# Shaping a nanobody against a GYD domain protein

Our target was a GYD domain-containing protein from Devosia sp., and our binder was a nanobody of 124 residues.

The target sequence: MPKYIALIHRTDQGRKTLKDGPARLDASKSLAAKFNCTLTDFYYTVGQYDQIAIIEAPDELSAAKCKSAVEAIGAIHMSQMRLFDVDEYRAIAAAI

The starting nanobody: QVQLVESGGGLVQPGGSLRLSCAASGFPLDLLAMGWFRQDPGKEREFVAALDLVKDTAAYADSVKGRFTISRDNAKNTLYLQMNNPKPEDTAVYYCARMLKLDIKKLTYYVDYWGQGTQVTVSS

Here is the predicted structure of the unmutated complex.
């Protein structure tokens, strides 16, 4: 199943209400499921980004709907990128 | 940013009616759940009504069933509470709330944003 990485920054409201973070993660998992997406990994980070997540989605449209719905909670915004695993990378390289 | 702004409060006579509005901004209404709570001075906020905005199903506190109706207008991004036949015990500050979690059957919920509140006074 296609995989995506979300590179996440918290909004000002998200930072001020960080204690609601675990409940927002649960709500985000429920929202993802409505669009046939699965949040498989989540990390609180220190550095350039505040959080990262790995999402499985059947297609880019489902991934985009999931991203928009989760951002609409108002606590985060994210940059989302399609991931190709090492076997997919090998297939891409072999086609050249 | 997420904001909830209540309006429509005021003085109402017993047996009359009043409609509260909650203008939501920063999110579309149909992603989560929303509700109305009320608070007497010195007491904790009390549940009044909730609406699962995805399934369009509502729950009410027993004390308001048959008198109050929760509804929404997605085009205006607004939640409503229609208060029919109000009683003096309905006097309170009414708060609009956004809910990250709502179970209608168990009446369990998690609120992440509150409005500022609007006063409703039912004359005796």

The site was a mostly helical surface, where the target's A23, A27, A69 and I73 offered small or hydrophobic side chains alongside polar Q13 and charged D20, R24 and D26. Both chains are numbered sequentially, without an antibody scheme. All the structures and outcomes here were predicted by models, and none was tested by experiment.

At the start, the binder's CDR1 residue L31 lay against target A69. From CDR3, R98 engaged target I73, L100 covered A23, R24 and A27, Y110 met D20 and A23, and Y113 touched Q13. Each trial mutated the best design so far, which we will call the reference, and only a higher-ranking variant replaced it.

## Trial 1: V54E, R98T, Y110S

We began with V54E in CDR2 and R98T and Y110S in CDR3, and the design ranked far lower. No reliable binding pose emerged. V54 had made no lasting contact, but R98 had hydrogen-bonded to the backbone of target I73, and Y110 to target D20. Threonine and serine were probably too short to reach those partners.

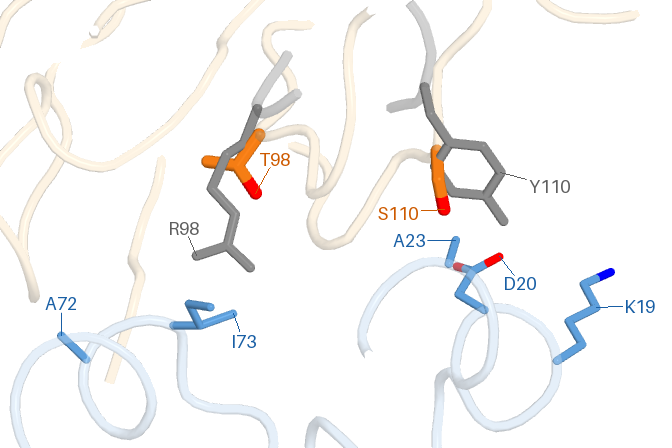
Y110S and R98T near target D20, A23 and I73, with old side chains in gray, new ones in orange and target residues in blue. The close-ups each come from a single predicted structure, whose polar contacts are dashed; a bond that most other predictions lack is treated as absent in the text.

## Trial 2: L31W, R98V, D112K

L31W, R98V and D112K together ranked far worse, and the model could not place the binder confidently. Tryptophan may have crowded target A69, while valine had no side-chain donor for the I73 backbone. Binder D112 had only grazed target D20, and a potentially attractive lysine there did not rescue the combination.

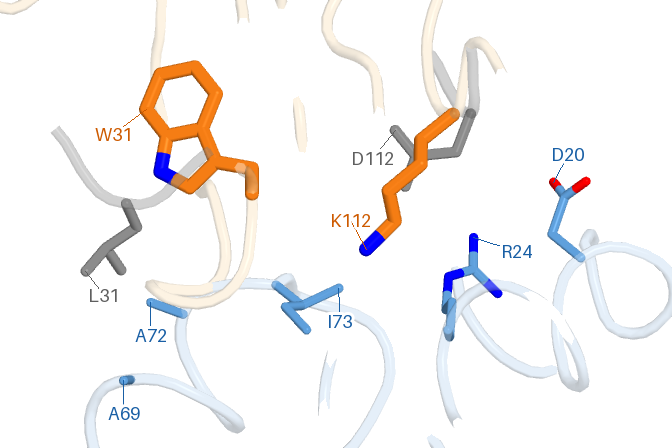
L31W and D112K overlaid on the earlier pose, near target D20, A69 and I73.

## Trial 3: L53F, Y113R

With L53F in CDR2 and Y113R in CDR3, the design ranked higher and became the reference. Neither residue at binder position 53 held a steady contact. At 113, packing against target Q13 gave way to a hydrogen bond, which suits glutamine's amide, though the gain could have come from either mutation.

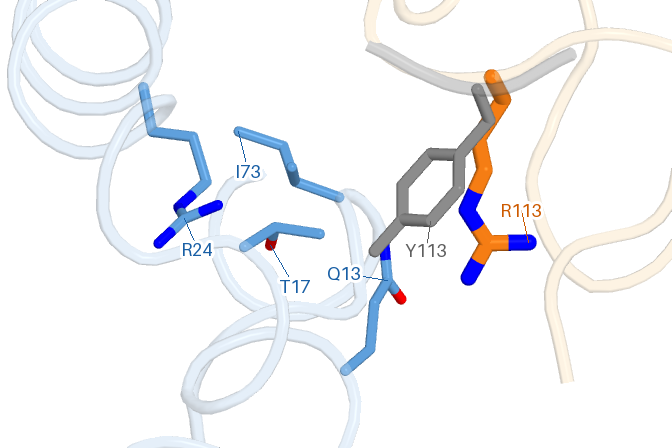
Y113R with target Q13, T17, R24 and I73.

## Trial 4: L29I, K101V

Next came L29I in CDR1 and K101V in CDR3, which ranked far lower and left the pose uncertain. Binder L29 had no regular partner on the target. K101, however, had lain against target A23 and D26 and formed a salt bridge with D26, something valine cannot do.

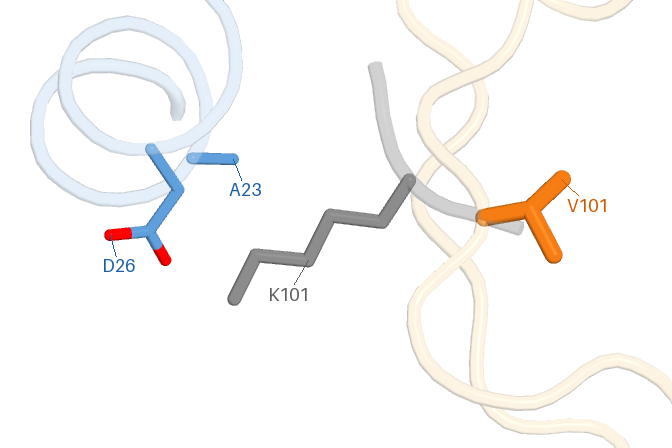
K101V overlaid on the earlier pose, beside target A23 and D26.

## Trial 5: K101V

K101V alone also ranked far lower, again without a dependable pose. This mutation was therefore enough to do the damage, probably because a short, neutral side chain left target D26 without its positive partner.

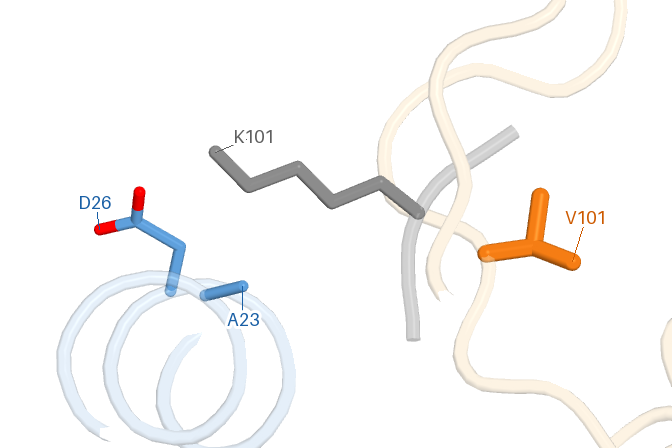
K101V beside target A23 and D26.

## Trial 6: L29I

On its own, L29I ranked higher, and it was carried forward. Neither leucine nor isoleucine touched the target consistently, so the contacts offered no explanation. Branching closer to the backbone may have helped settle CDR1. In trial 4, K101V had masked this benefit.

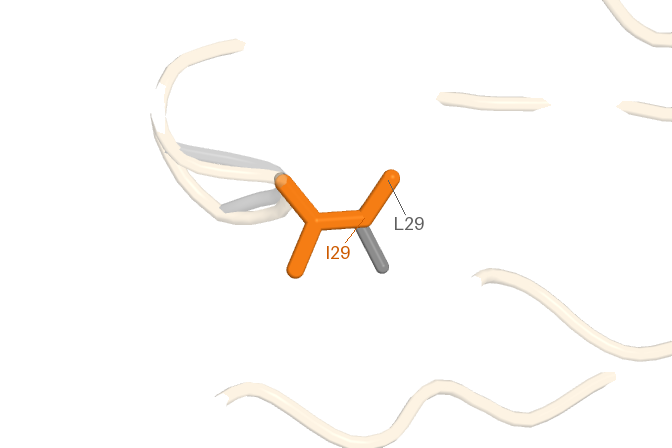
L29I, with no target residue close enough to be drawn.

## Trial 7: L32V, F53M, Y110W

The combination of L32V, F53M and Y110W ranked far worse, with no convincing placement. Binder L32 had only brushed target A27 and I73, and F53 had brushed target S30 and L31. Y110 had a clearer role: its hydrogen bond to target D20. Tryptophan is bulkier and holds its donor elsewhere, making it a plausible cause.

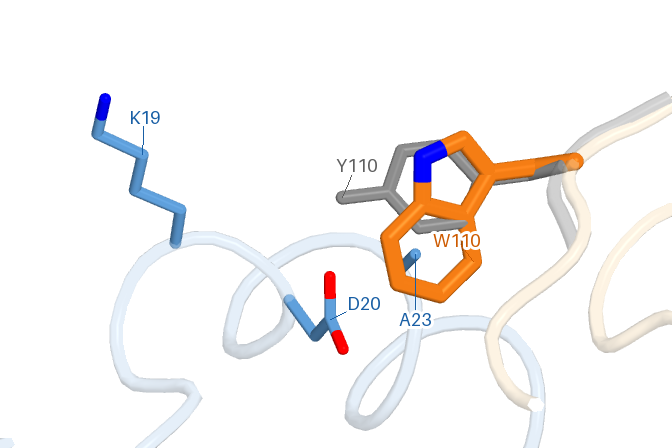
Y110W overlaid on the earlier pose, near target K19, D20 and A23.

## Trial 8: P28A, L100P

P28A in CDR1 with L100P in CDR3 ranked far lower, and the pose became unreliable. Binder P28 had just reached target A72, whereas L100 had rested on target A23, R24 and A27. Proline would cover less of that helix, and moving a proline into or out of either loop could alter its shape.

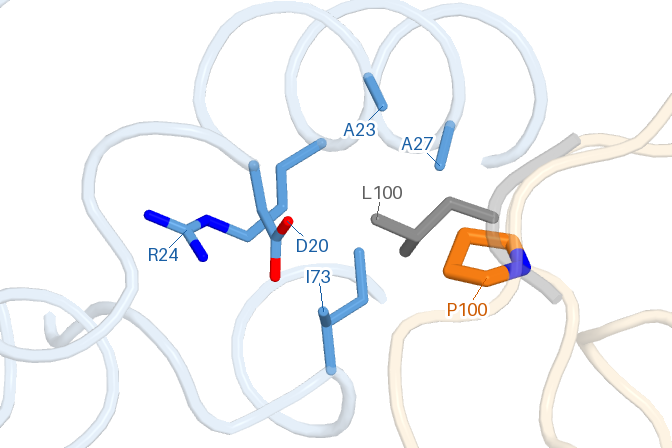
L100P overlaid on the earlier pose, near target A23, R24 and A27.

## Trial 9: L107R, R113Y

L107R and R113Y, both in CDR3, ranked about the same as the reference and were not kept. Binder position 107 stayed out of steady contact. In this reference R113 simply packed against target Q13, while tyrosine both packed and hydrogen-bonded there. A bond to Q13 thus seemed to count for little.

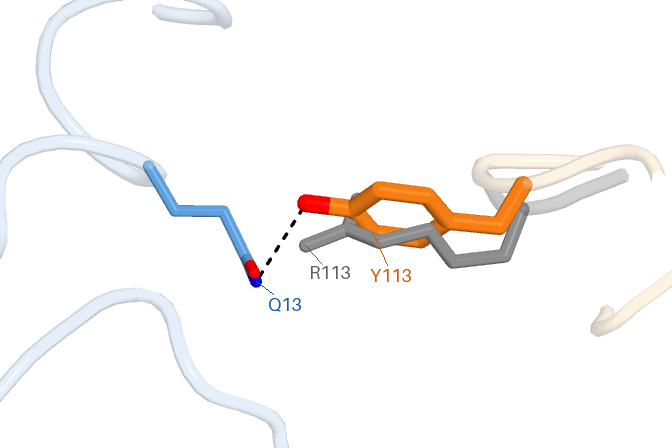
R113Y beside target Q13.

## Trial 10: P28H

The single mutation P28H ranked far worse. Histidine lost proline's light touch on target A72, and neighboring contacts shifted. Binder L31 left target A72 and I73 and picked up F35, while target K34 gained a backbone hydrogen bond with binder D30 and packing from binder F53. Proline's rigidity had perhaps kept CDR1 in place, and the new contacts did not compensate.

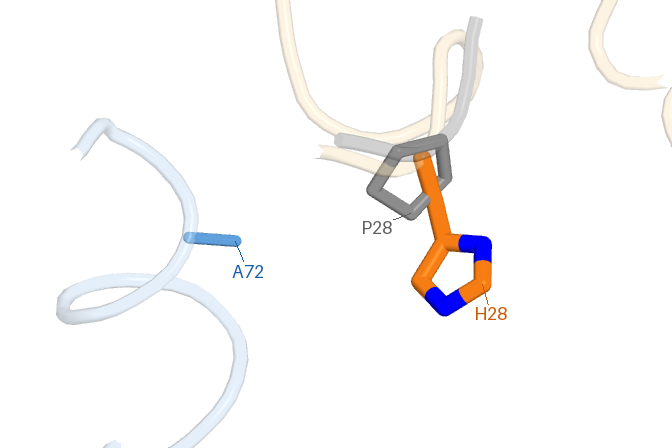
P28H beside target A72.

## Trial 11: F53Q, K101R, R113L

F53Q, K101R and R113L together ranked better, giving a new reference. Binder position 53 gave up its faint contacts with target S30 and L31, and 113 no longer held target Q13. R101 kept the packing on target A23 and the salt bridge to D26. Arginine's flat, charged end suits a carboxylate, but no mutation could be credited individually.

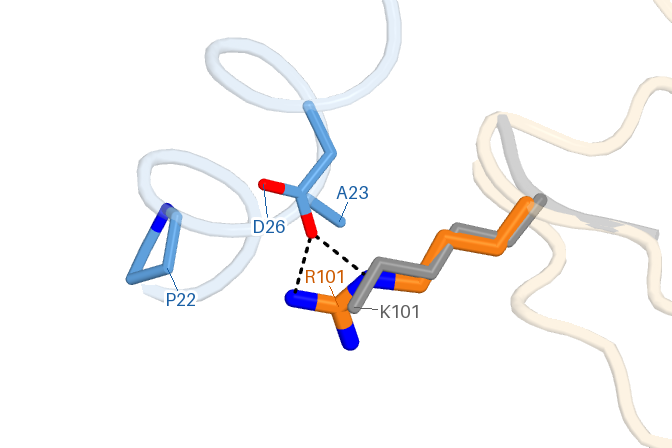
K101R with target P22, A23 and D26.

## Trial 12: L31M, Y110F

When L31M was paired with Y110F, the design ranked far lower. Methionine covered the patch that binder L31 now occupied: the target's own L31, A69, A72 and I73. Phenylalanine still lay on target D20 and A23, but lost the hydrogen bonds Y110 made to D20 and the K19 backbone. That pointed toward the missing hydroxyl, without clearing methionine.

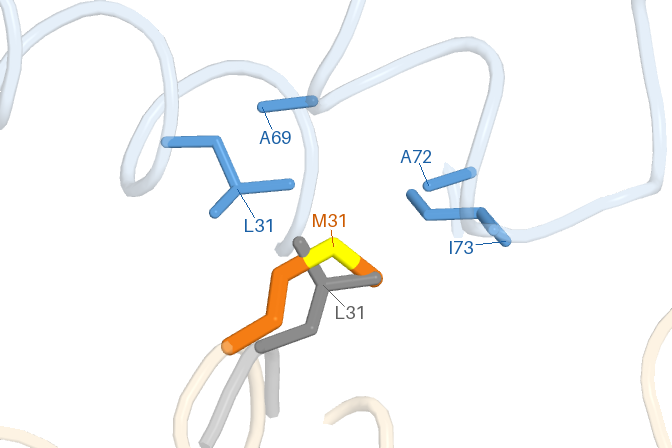
L31M against target L31, A69, A72 and I73.

## Trial 13: R98Y, L100Q

R98Y and L100Q ranked far worse, and no trustworthy pose was found. Tyrosine may have been unable to copy arginine's reach to the target's I73 backbone. Glutamine put a polar amide where leucine had covered target A23 and A27, whose methyl groups offer it no hydrogen bond.

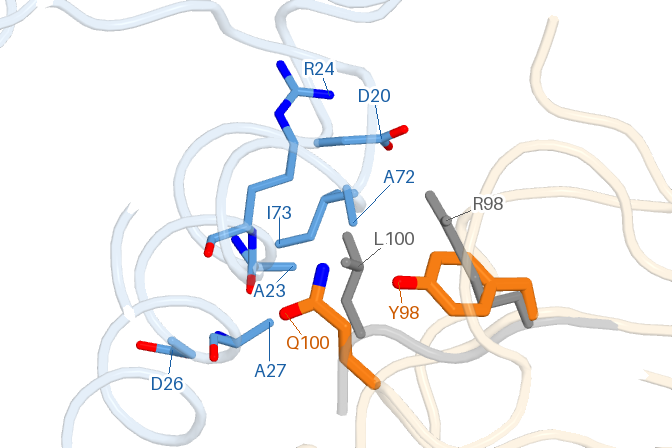
L100Q and R98Y overlaid on the earlier pose, near target A23, R24, A27 and I73.

## Trial 14: L31F, R101K

With L31F and R101K, the design ranked far lower. Lysine retained the salt bridge to target D26. Phenylalanine kept target L31, A69 and A72, but traded I73 for K34 and F35, and binder Y110 lost its bond to the target's K19 backbone. The drift resembled trial 10, suggesting that the larger ring displaced the binder.

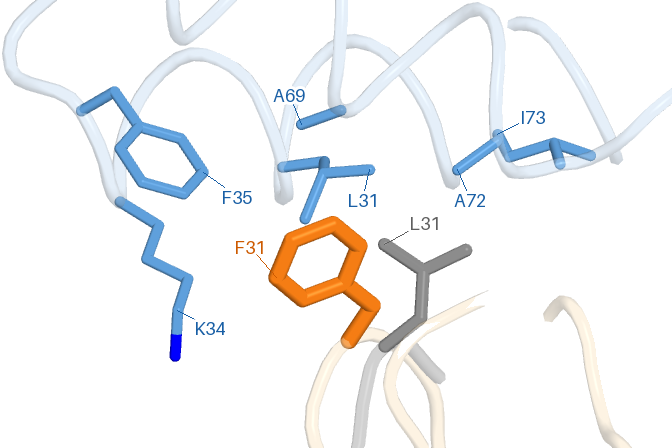
L31F among target L31, K34, F35, A69, A72 and I73.

## Trial 15: L31S, L100R, Y110V

L31S, L100R and Y110V ranked far worse, leaving the binder without a clear pose. Serine offered little to the hydrophobic patch around target A69, arginine brought positive charge near target R24, and valine could not hydrogen-bond to target D20. Any of these could have contributed.

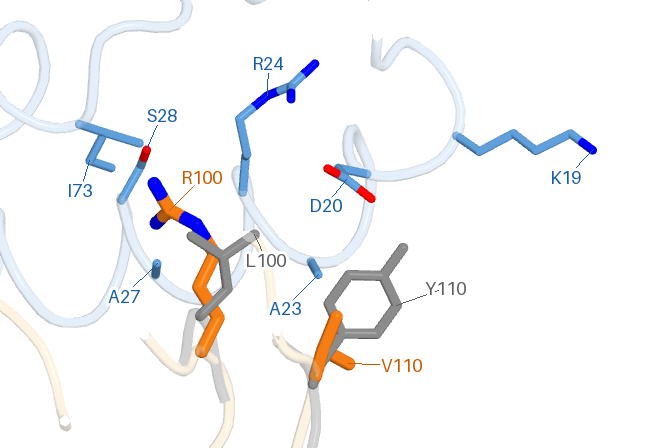
L100R and Y110V overlaid on the earlier pose, near target D20, A23, R24 and A27.

## Trial 16: L31F, L100K

Pairing L31F with L100K ranked far lower, and the placement was doubtful. Phenylalanine had still allowed a pose in trial 14, so suspicion fell on lysine, whose charge would suit neither target A23 and A27 nor the neighboring R24.

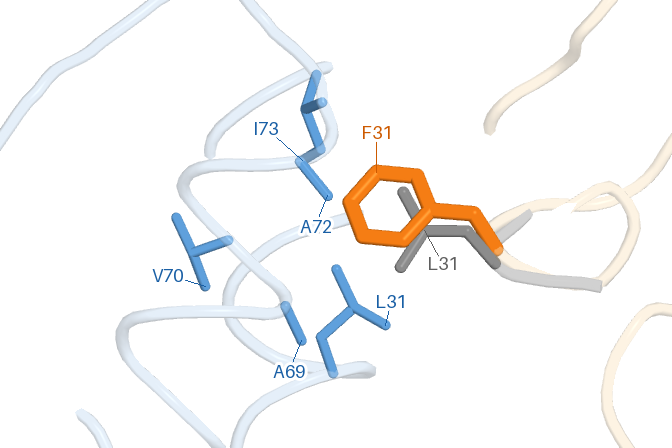
L31F overlaid on the earlier pose, near target L31, A69, A72 and I73.

## Trial 17: L32Y, R98Y, L100W

The variant carrying L32Y, R98Y and L100W ranked far worse and had no credible pose. All the replaced binder residues had lain near target A27 or I73. Large rings may have overfilled that space, besides removing arginine's bond to the I73 backbone.

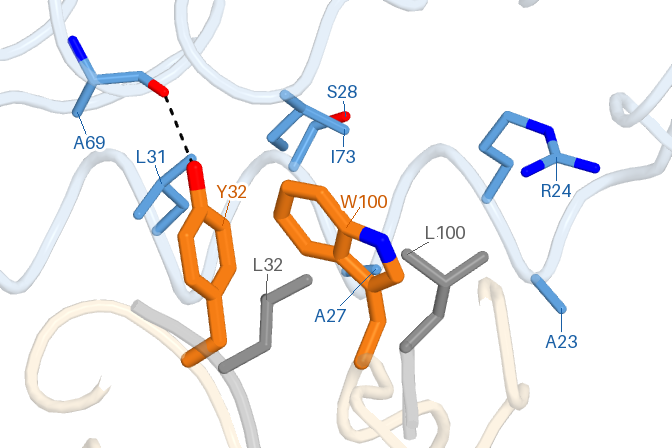
L100W and L32Y near target A23, R24, A27 and I73.

## Trial 18: R101I

R101I by itself ranked far lower, and the model lost confidence in the pose. Like valine before it, isoleucine might have packed on target A23 but could not pair with D26. Hydrophobic contact apparently could not replace that salt bridge.

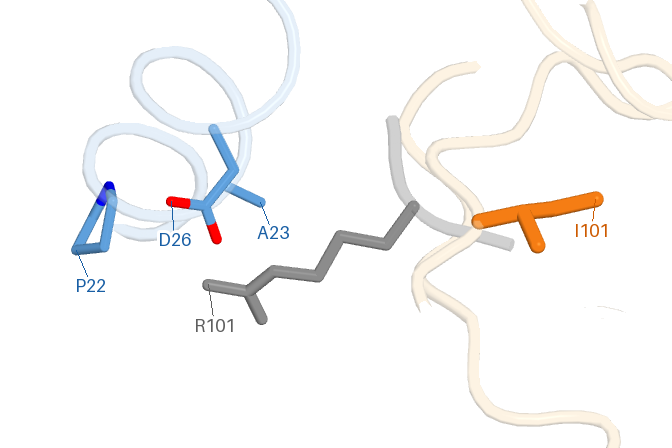
R101I overlaid on the earlier pose, near target P22, A23 and D26.

## Trial 19: M99I, R101K

M99I with R101K ranked worse, so the reference stood. Binder position 99 had no steady contact either way, and lysine preserved the salt bridge to target D26 and the packing on A23. The contacts did not explain the drop, which could reflect a preference for arginine or an effect of isoleucine on CDR3.

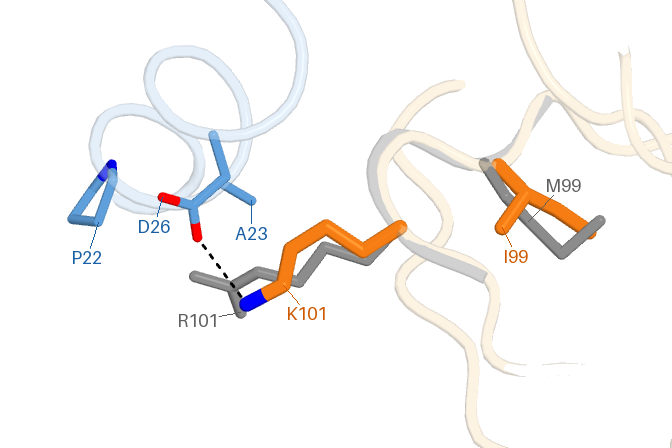
R101K and M99I with target P22, A23 and D26.

## What the target wanted

The best design came from trial 11 and differed from the start by L29I, L53Q, K101R and Y113L. It ranked far higher than the starting nanobody, with a confidently predicted interface.

Its sequence: QVQLVESGGGLVQPGGSLRLSCAASGFPIDLLAMGWFRQDPGKEREFVAALDQVKDTAAYADSVKGRFTISRDNAKNTLYLQMNNPKPEDTAVYYCARMLRLDIKKLTYYVDLWGQGTQVTVSS

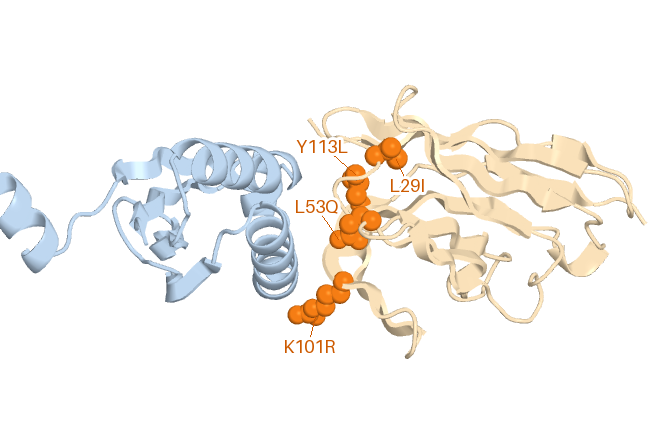
The final complex, with the target in pale blue, the binder in pale orange and side chains that differ from the start as orange spheres.

The predictions favored an interface carried by binder positions 31, 98, 100, 101 and 110. The clearest evidence concerned 101, which needed a long, positive side chain facing target D26: lysine served, and the best design used arginine. The other preferences came from combined mutations and were less certain. They were leucine at 31 for target L31, A69, A72 and I73, arginine at 98 for the I73 backbone, leucine at 100 over A23, R24 and A27, and tyrosine at 110 for hydrogen bonds to D20 and the K19 backbone.

Around that core, the models preferred binder P28 and I29, while contact with target Q13 appeared dispensable. They argued against neutral, branched residues at 101, charge or polarity at 100, bulky rings in place of either contacting leucine, and loss of the hydrogen bonds from 98 and 110.